# Design review: an antibody Fv against bacterial large ribosomal subunit protein bL12

Target (residues cited without a prefix): MADLTKLVDELSALTVLEAAELSKLLEEKWGVSAAAPVAVAAAPAAGAAAAPAEEQTEFTVVLAKAGDKKINVIKEIRGITGLGLKEAKDLVEGAPKTVKEGVNKDEAEKIKKLLEDNGASVEVK

Starting Fv (heavy chain H:, light chain L:, each numbered sequentially): VH: EVQLVQSGAEVKKPGSSVKVSCKASGGSFRSHRMSWVRQAPGQGLEWMGVILLALDFINYAQKFQGRVTITADESTSTAYMELSSLRSEDTAVYYCARAKGLNKPLDSWGQGTLVTVSS VL: NFMLTQPHSVSESPGKTVTISCTRSSGKIKKDPVQWYQQRPGSAPTTVIYEGNKRPSGVPDRFSGSIDSSSNSASLTISGLKTEDEADYYCQSADDSLSILVFGGGTKLTVL

This is the structural model for those sequences.
């Protein structure tokens, strides 16, 4: 390697968008996926933005246990899901069961709190 | 916008079974509340049952309990309705139809599948 | 569970108004939203009214729905009748307790 100090200075001058483009070009040149930490290690801001496990945007809410207030949990499940009475009863009595899929974090936490306030045990995945 | 395409017409003998398919496109298939509705010639609409994969839910009309099996294959976005022990009275057009909830309209319908049961 | 009863047929002249009733046999009709479907011969049904009185996009405003709690019935009203309105009409509700769908028997509308 020639002068790494100069290369570090040049890379540090890049915007986030330019760093992403550079990563793409390097993938093409090296014939590998740059989803790995190379960009993370070389550009802390860009590397932090490229960390894949931190970007979950869709969540699944699971009723793990109904608790002692099943009637209240059934009522909340009907409001959340639009299910009929038999459907909601079957869901709650058959826990652990999925309540909702493909929701953002804020909605998932809102549903979790609503069900936990009625004594249920809830997982968000 | 959801589109539903059903399998072709079938001619069956009494005592046999038929399995009708319904391929969905558009939207998330797991969230499709898919009902099966039949219509005998010159008769009204008759609800048979429903599947909703997202909540692991299946329900059947009491009339068909024990003869109908509703399934789905998420990998192909296809729902199935199988009706066994066929009789001449089962001659009908069979529809799949999607709703967004129990109290929401059936807002997408397949083209219908004619099943004729004759000896 | 309950039944939804519709007249077997109704007829009316072009330009006039027709009302198709849908009476629920037990439980309150207001409890479970009523949908209305139009079916032309050889075609699948299409929604013309949902949730008692709402129109899907593309349905003319001459189609309207109402609920009458005192007679425990829903009504589909079609004003300014056109020959293209000649079809079978079905009301539908859900039995919430059993989580099943219930259709009315259907009404044949003839436009003379």
């Amino acid at each position: 390697m020639a002068d790494l100090t100069k290369l570090v200075d040049e890379l540090s001058a890049l915007t986030v968008l330019e760093a992403a483009e550079l990563s793409k070009l390097l993938e093409e040149k090296w014939g590998v996926s740059a989803a790995a930490p190379v960009a993370v290690a070389a550009a802390p801001a860009a590397g932090a933005a490229a960390a894949p496990a931190e970007e979950q945007t869709e969540f699944t809410v699971v009723l793990a246990k109904a608790g002692d207030k099943k009637i209240n949990v059934i009522k909340e499940i009907r409001g959340i899901t639009g299910l009929g009475l038999k459907e909601a009863k079957d869901l709650v009595e058959g826990a652990p069961k999925t309540v909702k899929e493909g929701v953002n974090k804020d909605e998932a936490e809102k549903i979790k709190k609503l069900l936990e306030d009625n004594g249920a045990s809830v997982e968000v995945k | 916008e959801v589109q539903l395409v059903q399998s072709g017409a079938e001619v069956k003998k009494p005592g046999s079974s038929v399995k009708v398919s319904c391929k969905a496109s558009g939207g998330s298939f797991r969230s499709h509340r898919m009902s099966w509705v039949r219509q005998a010639p010159g008769q009204g609409l008759e609800w048979m049952g429903v599947i909703l994969l997202a909540l692991d839910f299946i329900n059947y009309a009491q009339k068909f309990q024990g003869r109908v099996t509703i399934t789905a294959d998420e990998s192909t976005s296809t729902a199935y309705m199988e009706l066994s022990s066929l009789r001449s009275e089962d001659t009908a057009v069979y529809y799949c139809a999607r709703a967004k909830g129990l109290n929401k309209p059936l807002d997408s319908w397949g083209q219908g599948t004619l099943v004729t049961v004759s000896s | 569970n309950f039944m939804l009863t519709q007249p077997h047929s109704v007829s009316e002249s072009p330009g006039k108004t027709v009302t198709i009733s849908c009476t629920r046999s037990s439980g309150k009709i207001k409890k479970d939203p009523v949908q209305w479907y139009q079916q032309r011969p050889g075609s699948a049904p299409t929604t013309v009214i949902y949730e008692g009185n709402k129109r899907p996009s593309g349905v003319p405003d001459r189609f309207s729905g109402s609920i009458d709690s005192s007679s425990n019935s829903a009504s589909l009203t079609i004003s300014g009748l056109k020959t293209e309105d000649e079809a079978d009409y079905y009301c539908q509700s859900a039995d919430d307790s059993l989580s099943i769908l219930v259709f009315g028997g259907g009404t044949k509308l003839t436009v003379l």

All structures and binding outcomes here are computed predictions, not measurements.

## Step 1: L:D96I

L:Asp96, in CDR-L3, formed a salt bridge with the target's Arg78 and hydrogen-bonded to the Leu85 backbone. Predicted binding after L:D96I was far worse than that of the starting design. The variant had no reliable pose, probably because isoleucine can neither pair with arginine nor accept side-chain hydrogen bonds.

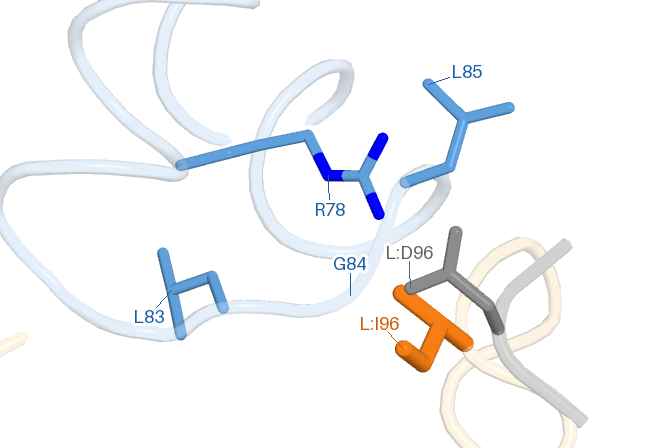
L:D96I overlaid on the earlier pose near Arg78 and Leu85, with the old side chain gray, the new orange and the target blue. The close-ups each come from a single predicted structure, whose polar contacts are dashed; the discussion ignores those that don't recur across predictions.

## Step 2: H:L55Q

H:Leu55, in CDR-H2, lay against Leu83, Leu91, Thr98 and Val99. By the model's reckoning, H:L55Q made a stronger binder, which became the running best. Glutamine kept the Leu91 contact and hydrogen-bonded to the Val99 backbone, while H:Phe57 reached Asp90. Satisfying a backbone group on the target's strand may have outweighed the lost packing.

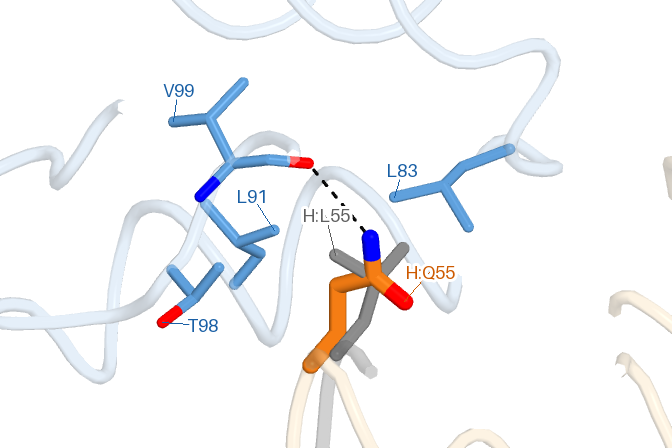
H:L55Q among Leu83, Leu91, Thr98 and Val99.

## Step 3: H:Q55V + H:D56S + H:N103D

H:Gln55 held Leu91 and Val99, H:Asp56 grazed Lys97, and H:Asn103 in CDR-H3 had no lasting contact. Predicted affinity declined sharply from the running best. No dependable pose emerged. Valine cannot make glutamine's side-chain hydrogen bond, a plausible cause, though the other edits may have contributed.

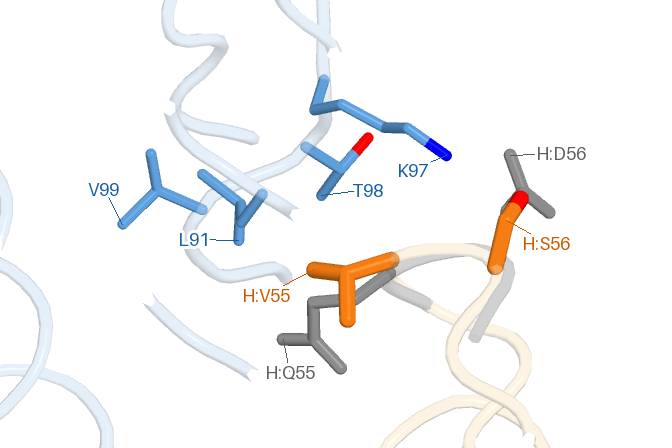
H:Q55V + H:D56S overlaid on the earlier pose near Leu91, Lys97 and Val99.

## Step 4: H:L102T + L:S97L

H:Leu102 in CDR-H3 brushed Gly82 and Gly84, as L:Ser97 in CDR-L3 did Leu85 and Lys86. Modelled binding under these edits was severely impaired. The Fv could not be placed with confidence, and such light contacts do not explain so large a loss.

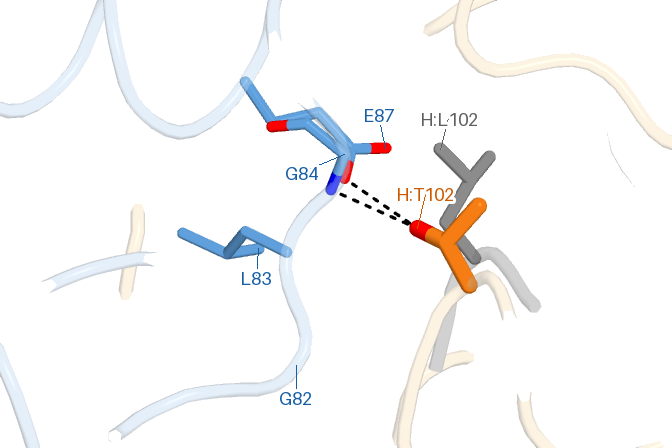
H:L102T beside Gly82, Gly84 and Glu87.

## Step 5: L:D96G + L:S99N

L:Asp96 paired with Arg78, while L:Ser99 rested on Glu87 and hydrogen-bonded to the backbone of Lys86 and Glu87. Calculations indicated that the edits strongly disfavored complex formation. No clear pose remained. Losing the carboxylate was probably enough, so the effect of asparagine is unknown.

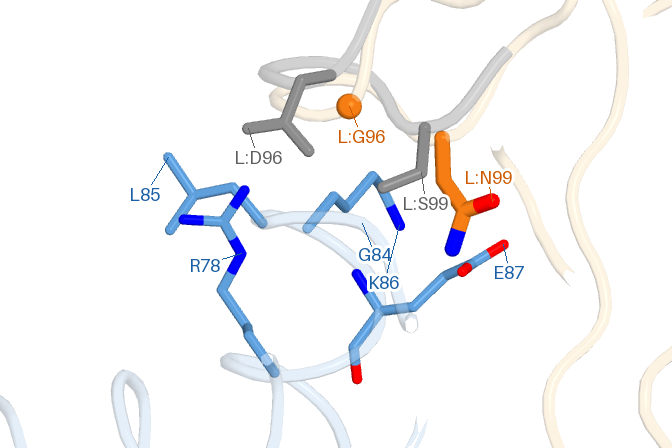
L:D96G + L:S99N overlaid on the earlier pose near Arg78, Lys86 and Glu87.

## Step 6: L:D96N + L:S99E

The same two residues, which held Arg78 and the Leu85–Glu87 backbone, became asparagine and glutamate. Predicted binding was far worse than that of the running best, with no settled pose. Asparagine keeps aspartate's shape without its charge, and the new glutamate may also have repelled Glu87.

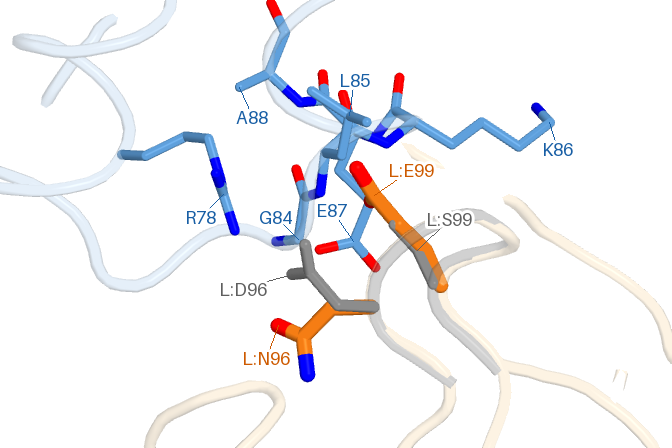
L:D96N + L:S99E overlaid on the earlier pose near Arg78, Leu85 and Glu87.

## Step 7: H:L102S + L:D96W

H:Leu102 skimmed Gly82 and Gly84, and L:Asp96 engaged Arg78 and Leu85. The model rated this variant a much weaker binder than the running best. Its placement was uncertain. The missing salt bridge again offers a reason, perhaps compounded by tryptophan's bulk.

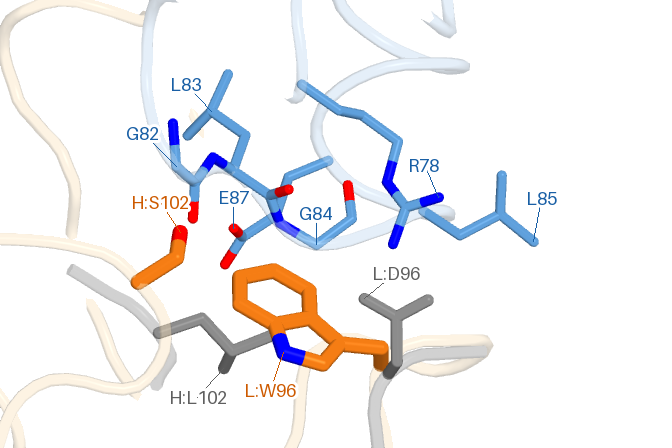
H:L102S + L:D96W overlaid on the earlier pose near Arg78, Gly82 and Leu85.

## Step 8: H:A54V + H:F57S

In CDR-H2, H:Ala54 touched Glu101, and H:Phe57 leaned on Glu87 and Asp90. Predicted affinity improved over the running best, and both edits were carried forward. H:Val54 contacted Thr98, Lys100 and Glu101, whereas H:Ser57 only grazed Lys97. H:Leu52 settled against Glu87, and the backbones of H:Gln55 and H:Asp56 hydrogen-bonded to Lys97. The loop seemingly fitted the target's strand better, though neither edit was tested alone.

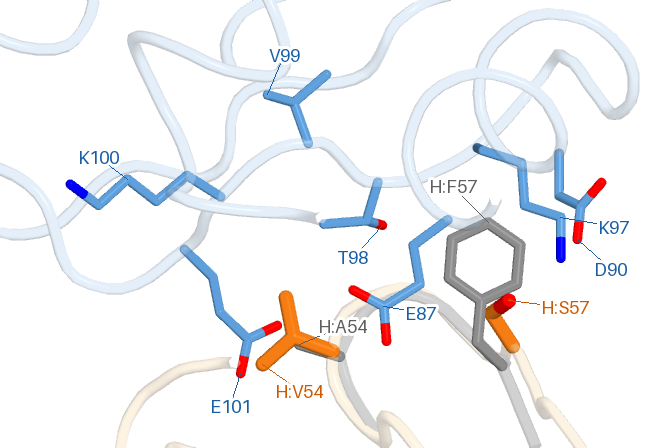
H:A54V + H:F57S with Glu87, Asp90 and Lys97 through Glu101.

## Step 9: H:S57D + H:L102Y + L:D96N

H:Ser57 lightly touched Lys97, H:Leu102 brushed Gly82, Gly84 and Glu87, and L:Asp96 still held Arg78 and Leu85. Computed binding was greatly impaired, leaving no trustworthy pose. Neutralizing the partner of Arg78 is the likeliest explanation, as it is the one edit shared with step 6.

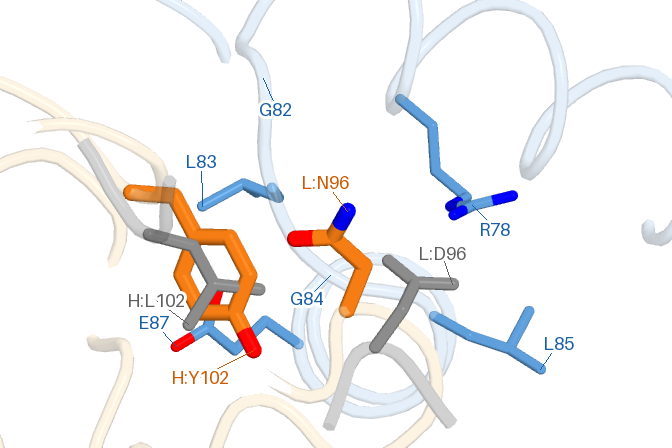
H:L102Y + L:D96N overlaid on the earlier pose near Arg78, Gly84 and Glu87.

## Step 10: L:L98D + L:S99P

L:Leu98 grazed Lys86, and L:Ser99 hydrogen-bonded to the Leu85–Glu87 backbone. Calculations indicated that the pair disfavored complex formation. L:Asp98 found no stable partner, and L:Pro99 sat against Lys86 and Glu87 without those hydrogen bonds. H:Gln55 traded Leu91 and Lys97 for Leu83, H:Leu52 left Glu87, and H:Leu102 closed on Gly84. Proline's packing probably could not replace the serine hydroxyl.

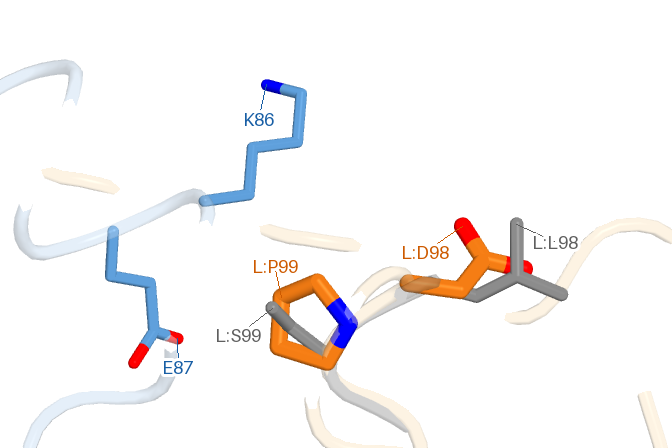
L:L98D + L:S99P near Lys86 and Glu87, with the old binder overlaid on the new pose.

## Step 11: H:L52T + L:D96R

H:Leu52 rested on Glu87, and L:Asp96 paired with Arg78. Predicted binding after these edits was far worse than that of the running best. No credible pose was found. Arginine would put like charges face to face, although uncharged replacements had also fared badly.

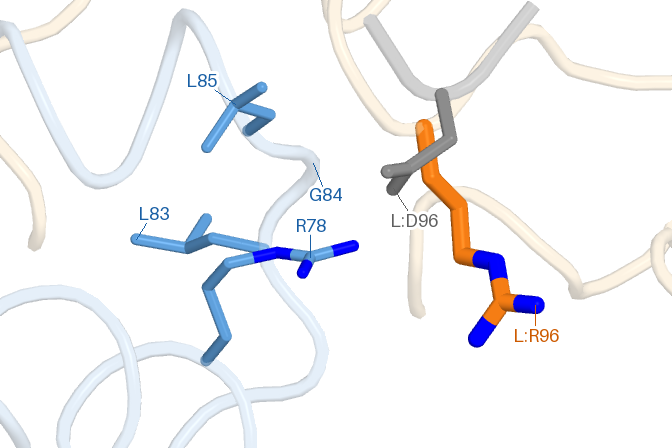
L:D96R overlaid on the earlier pose near Arg78 and Leu85.

## Step 12: H:V54L + H:Q55I + H:K104R

H:Val54 touched Thr98, Lys100 and Glu101, H:Gln55 engaged Leu91, Lys97 and Val99, and H:Lys104 in CDR-H3 had no regular partner. By the model's reckoning, the variant was a weaker binder than the running best. H:Leu54 lost Lys100, H:Ile55 lay against Leu83 and Leu91 without hydrogen bonds, and H:Arg104 stayed unengaged. H:Asp56 swapped its backbone bond to Lys97 for a salt bridge, and H:Leu52 left Glu87. As in step 2, glutamine's hydrogen bonding seemed preferable to hydrophobic packing alone.

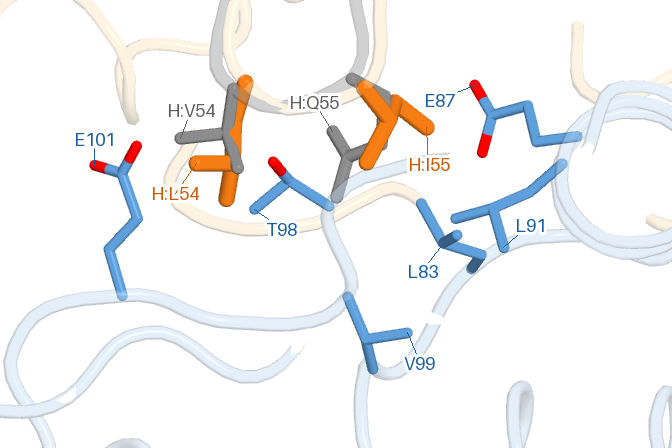
H:V54L + H:Q55I near Leu83, Leu91 and Glu101, with the old binder overlaid on the new pose.

## Step 13: H:L52F + H:D56R

H:Leu52 contacted Glu87, and the H:Asp56 backbone bonded to Lys97. Predicted affinity fell far below the running best, and no reliable pose emerged. Phenylalanine may have crowded the target's helix, or arginine may have repelled Lys97.

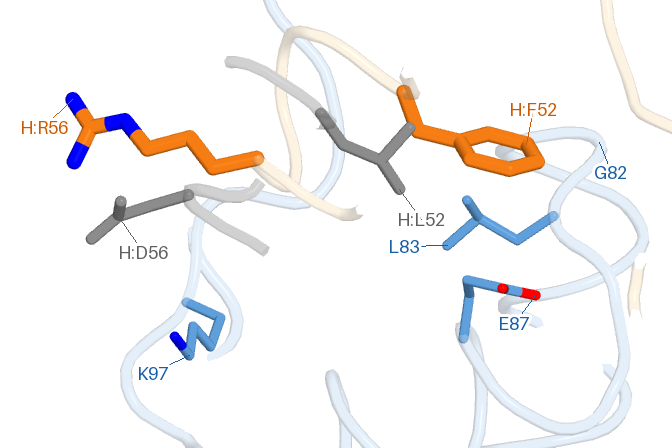
H:L52F + H:D56R with Leu83, Glu87 and Lys97.

## Step 14: H:S57Y + L:K30R + L:S97E

H:Ser57 grazed Lys97, L:Lys30 in CDR-L1 made no lasting contact, and L:Ser97 brushed Leu85 and Lys86. Modelled binding was improved, and all three edits were kept. H:Tyr57 lay across Glu87 and Asp90 and hydrogen-bonded to Lys86 and Asp90, while H:Leu52 lost Glu87. L:Glu97 formed a backbone-to-backbone hydrogen bond with Lys86, and L:Arg30 remained unengaged. Tyrosine plausibly restored the earlier aromatic packing while adding a polar anchor, but its share of the gain was not isolated.

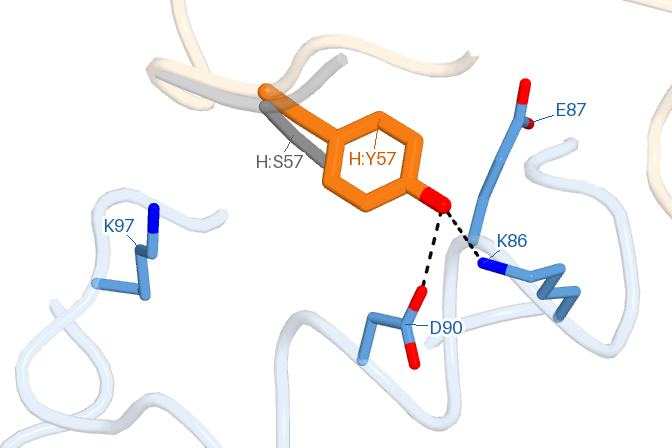
H:S57Y with Lys86, Glu87, Asp90 and Lys97.

## The resulting design: H:A54V + H:L55Q + H:F57Y + L:K30R + L:S97E

The step 14 variant was the overall best, with a confidently modelled interface and far better predicted binding than the start.

Final Fv: VH: EVQLVQSGAEVKKPGSSVKVSCKASGGSFRSHRMSWVRQAPGQGLEWMGVILLVQDYINYAQKFQGRVTITADESTSTAYMELSSLRSEDTAVYYCARAKGLNKPLDSWGQGTLVTVSS VL: NFMLTQPHSVSESPGKTVTISCTRSSGKIRKDPVQWYQQRPGSAPTTVIYEGNKRPSGVPDRFSGSIDSSSNSASLTISGLKTEDEADYYCQSADDELSILVFGGGTKLTVL

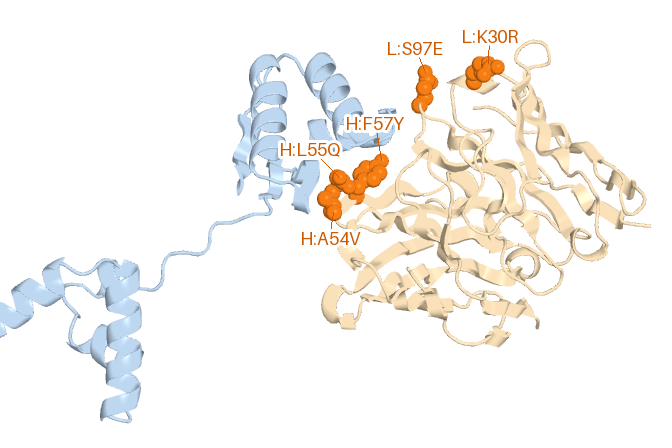
The final complex, with the target pale blue, the binder pale orange and side chains differing from the start as orange spheres.

## What this target wants

The predictions favor an interface carried mainly by CDR-L3 and CDR-H2. In CDR-L3, they favor the carboxylate of L:Asp96 facing Arg78, and a small hydroxyl, L:Ser99, against the helix backbone at Lys86 and Glu87. In CDR-H2, they favor the amide of H:Gln55 reaching the Val99 backbone. Grouped edits also support a compact hydrophobe, H:Val54, near Lys100 and Glu101, and a polar aromatic, H:Tyr57, by Lys86 and Asp90. In CDR-H1, H:Arg30 and H:Arg33 formed salt bridges with Glu101 and Glu87, respectively, but were never varied.

Above all, the predictions disfavor replacing L:Asp96, since every variant lacking it fared far worse. Less certainly, they argue against hydrophobic replacements for H:Gln55 and against changing L:Ser99, H:Leu52, H:Asp56 or H:Leu102, four residues altered only alongside others.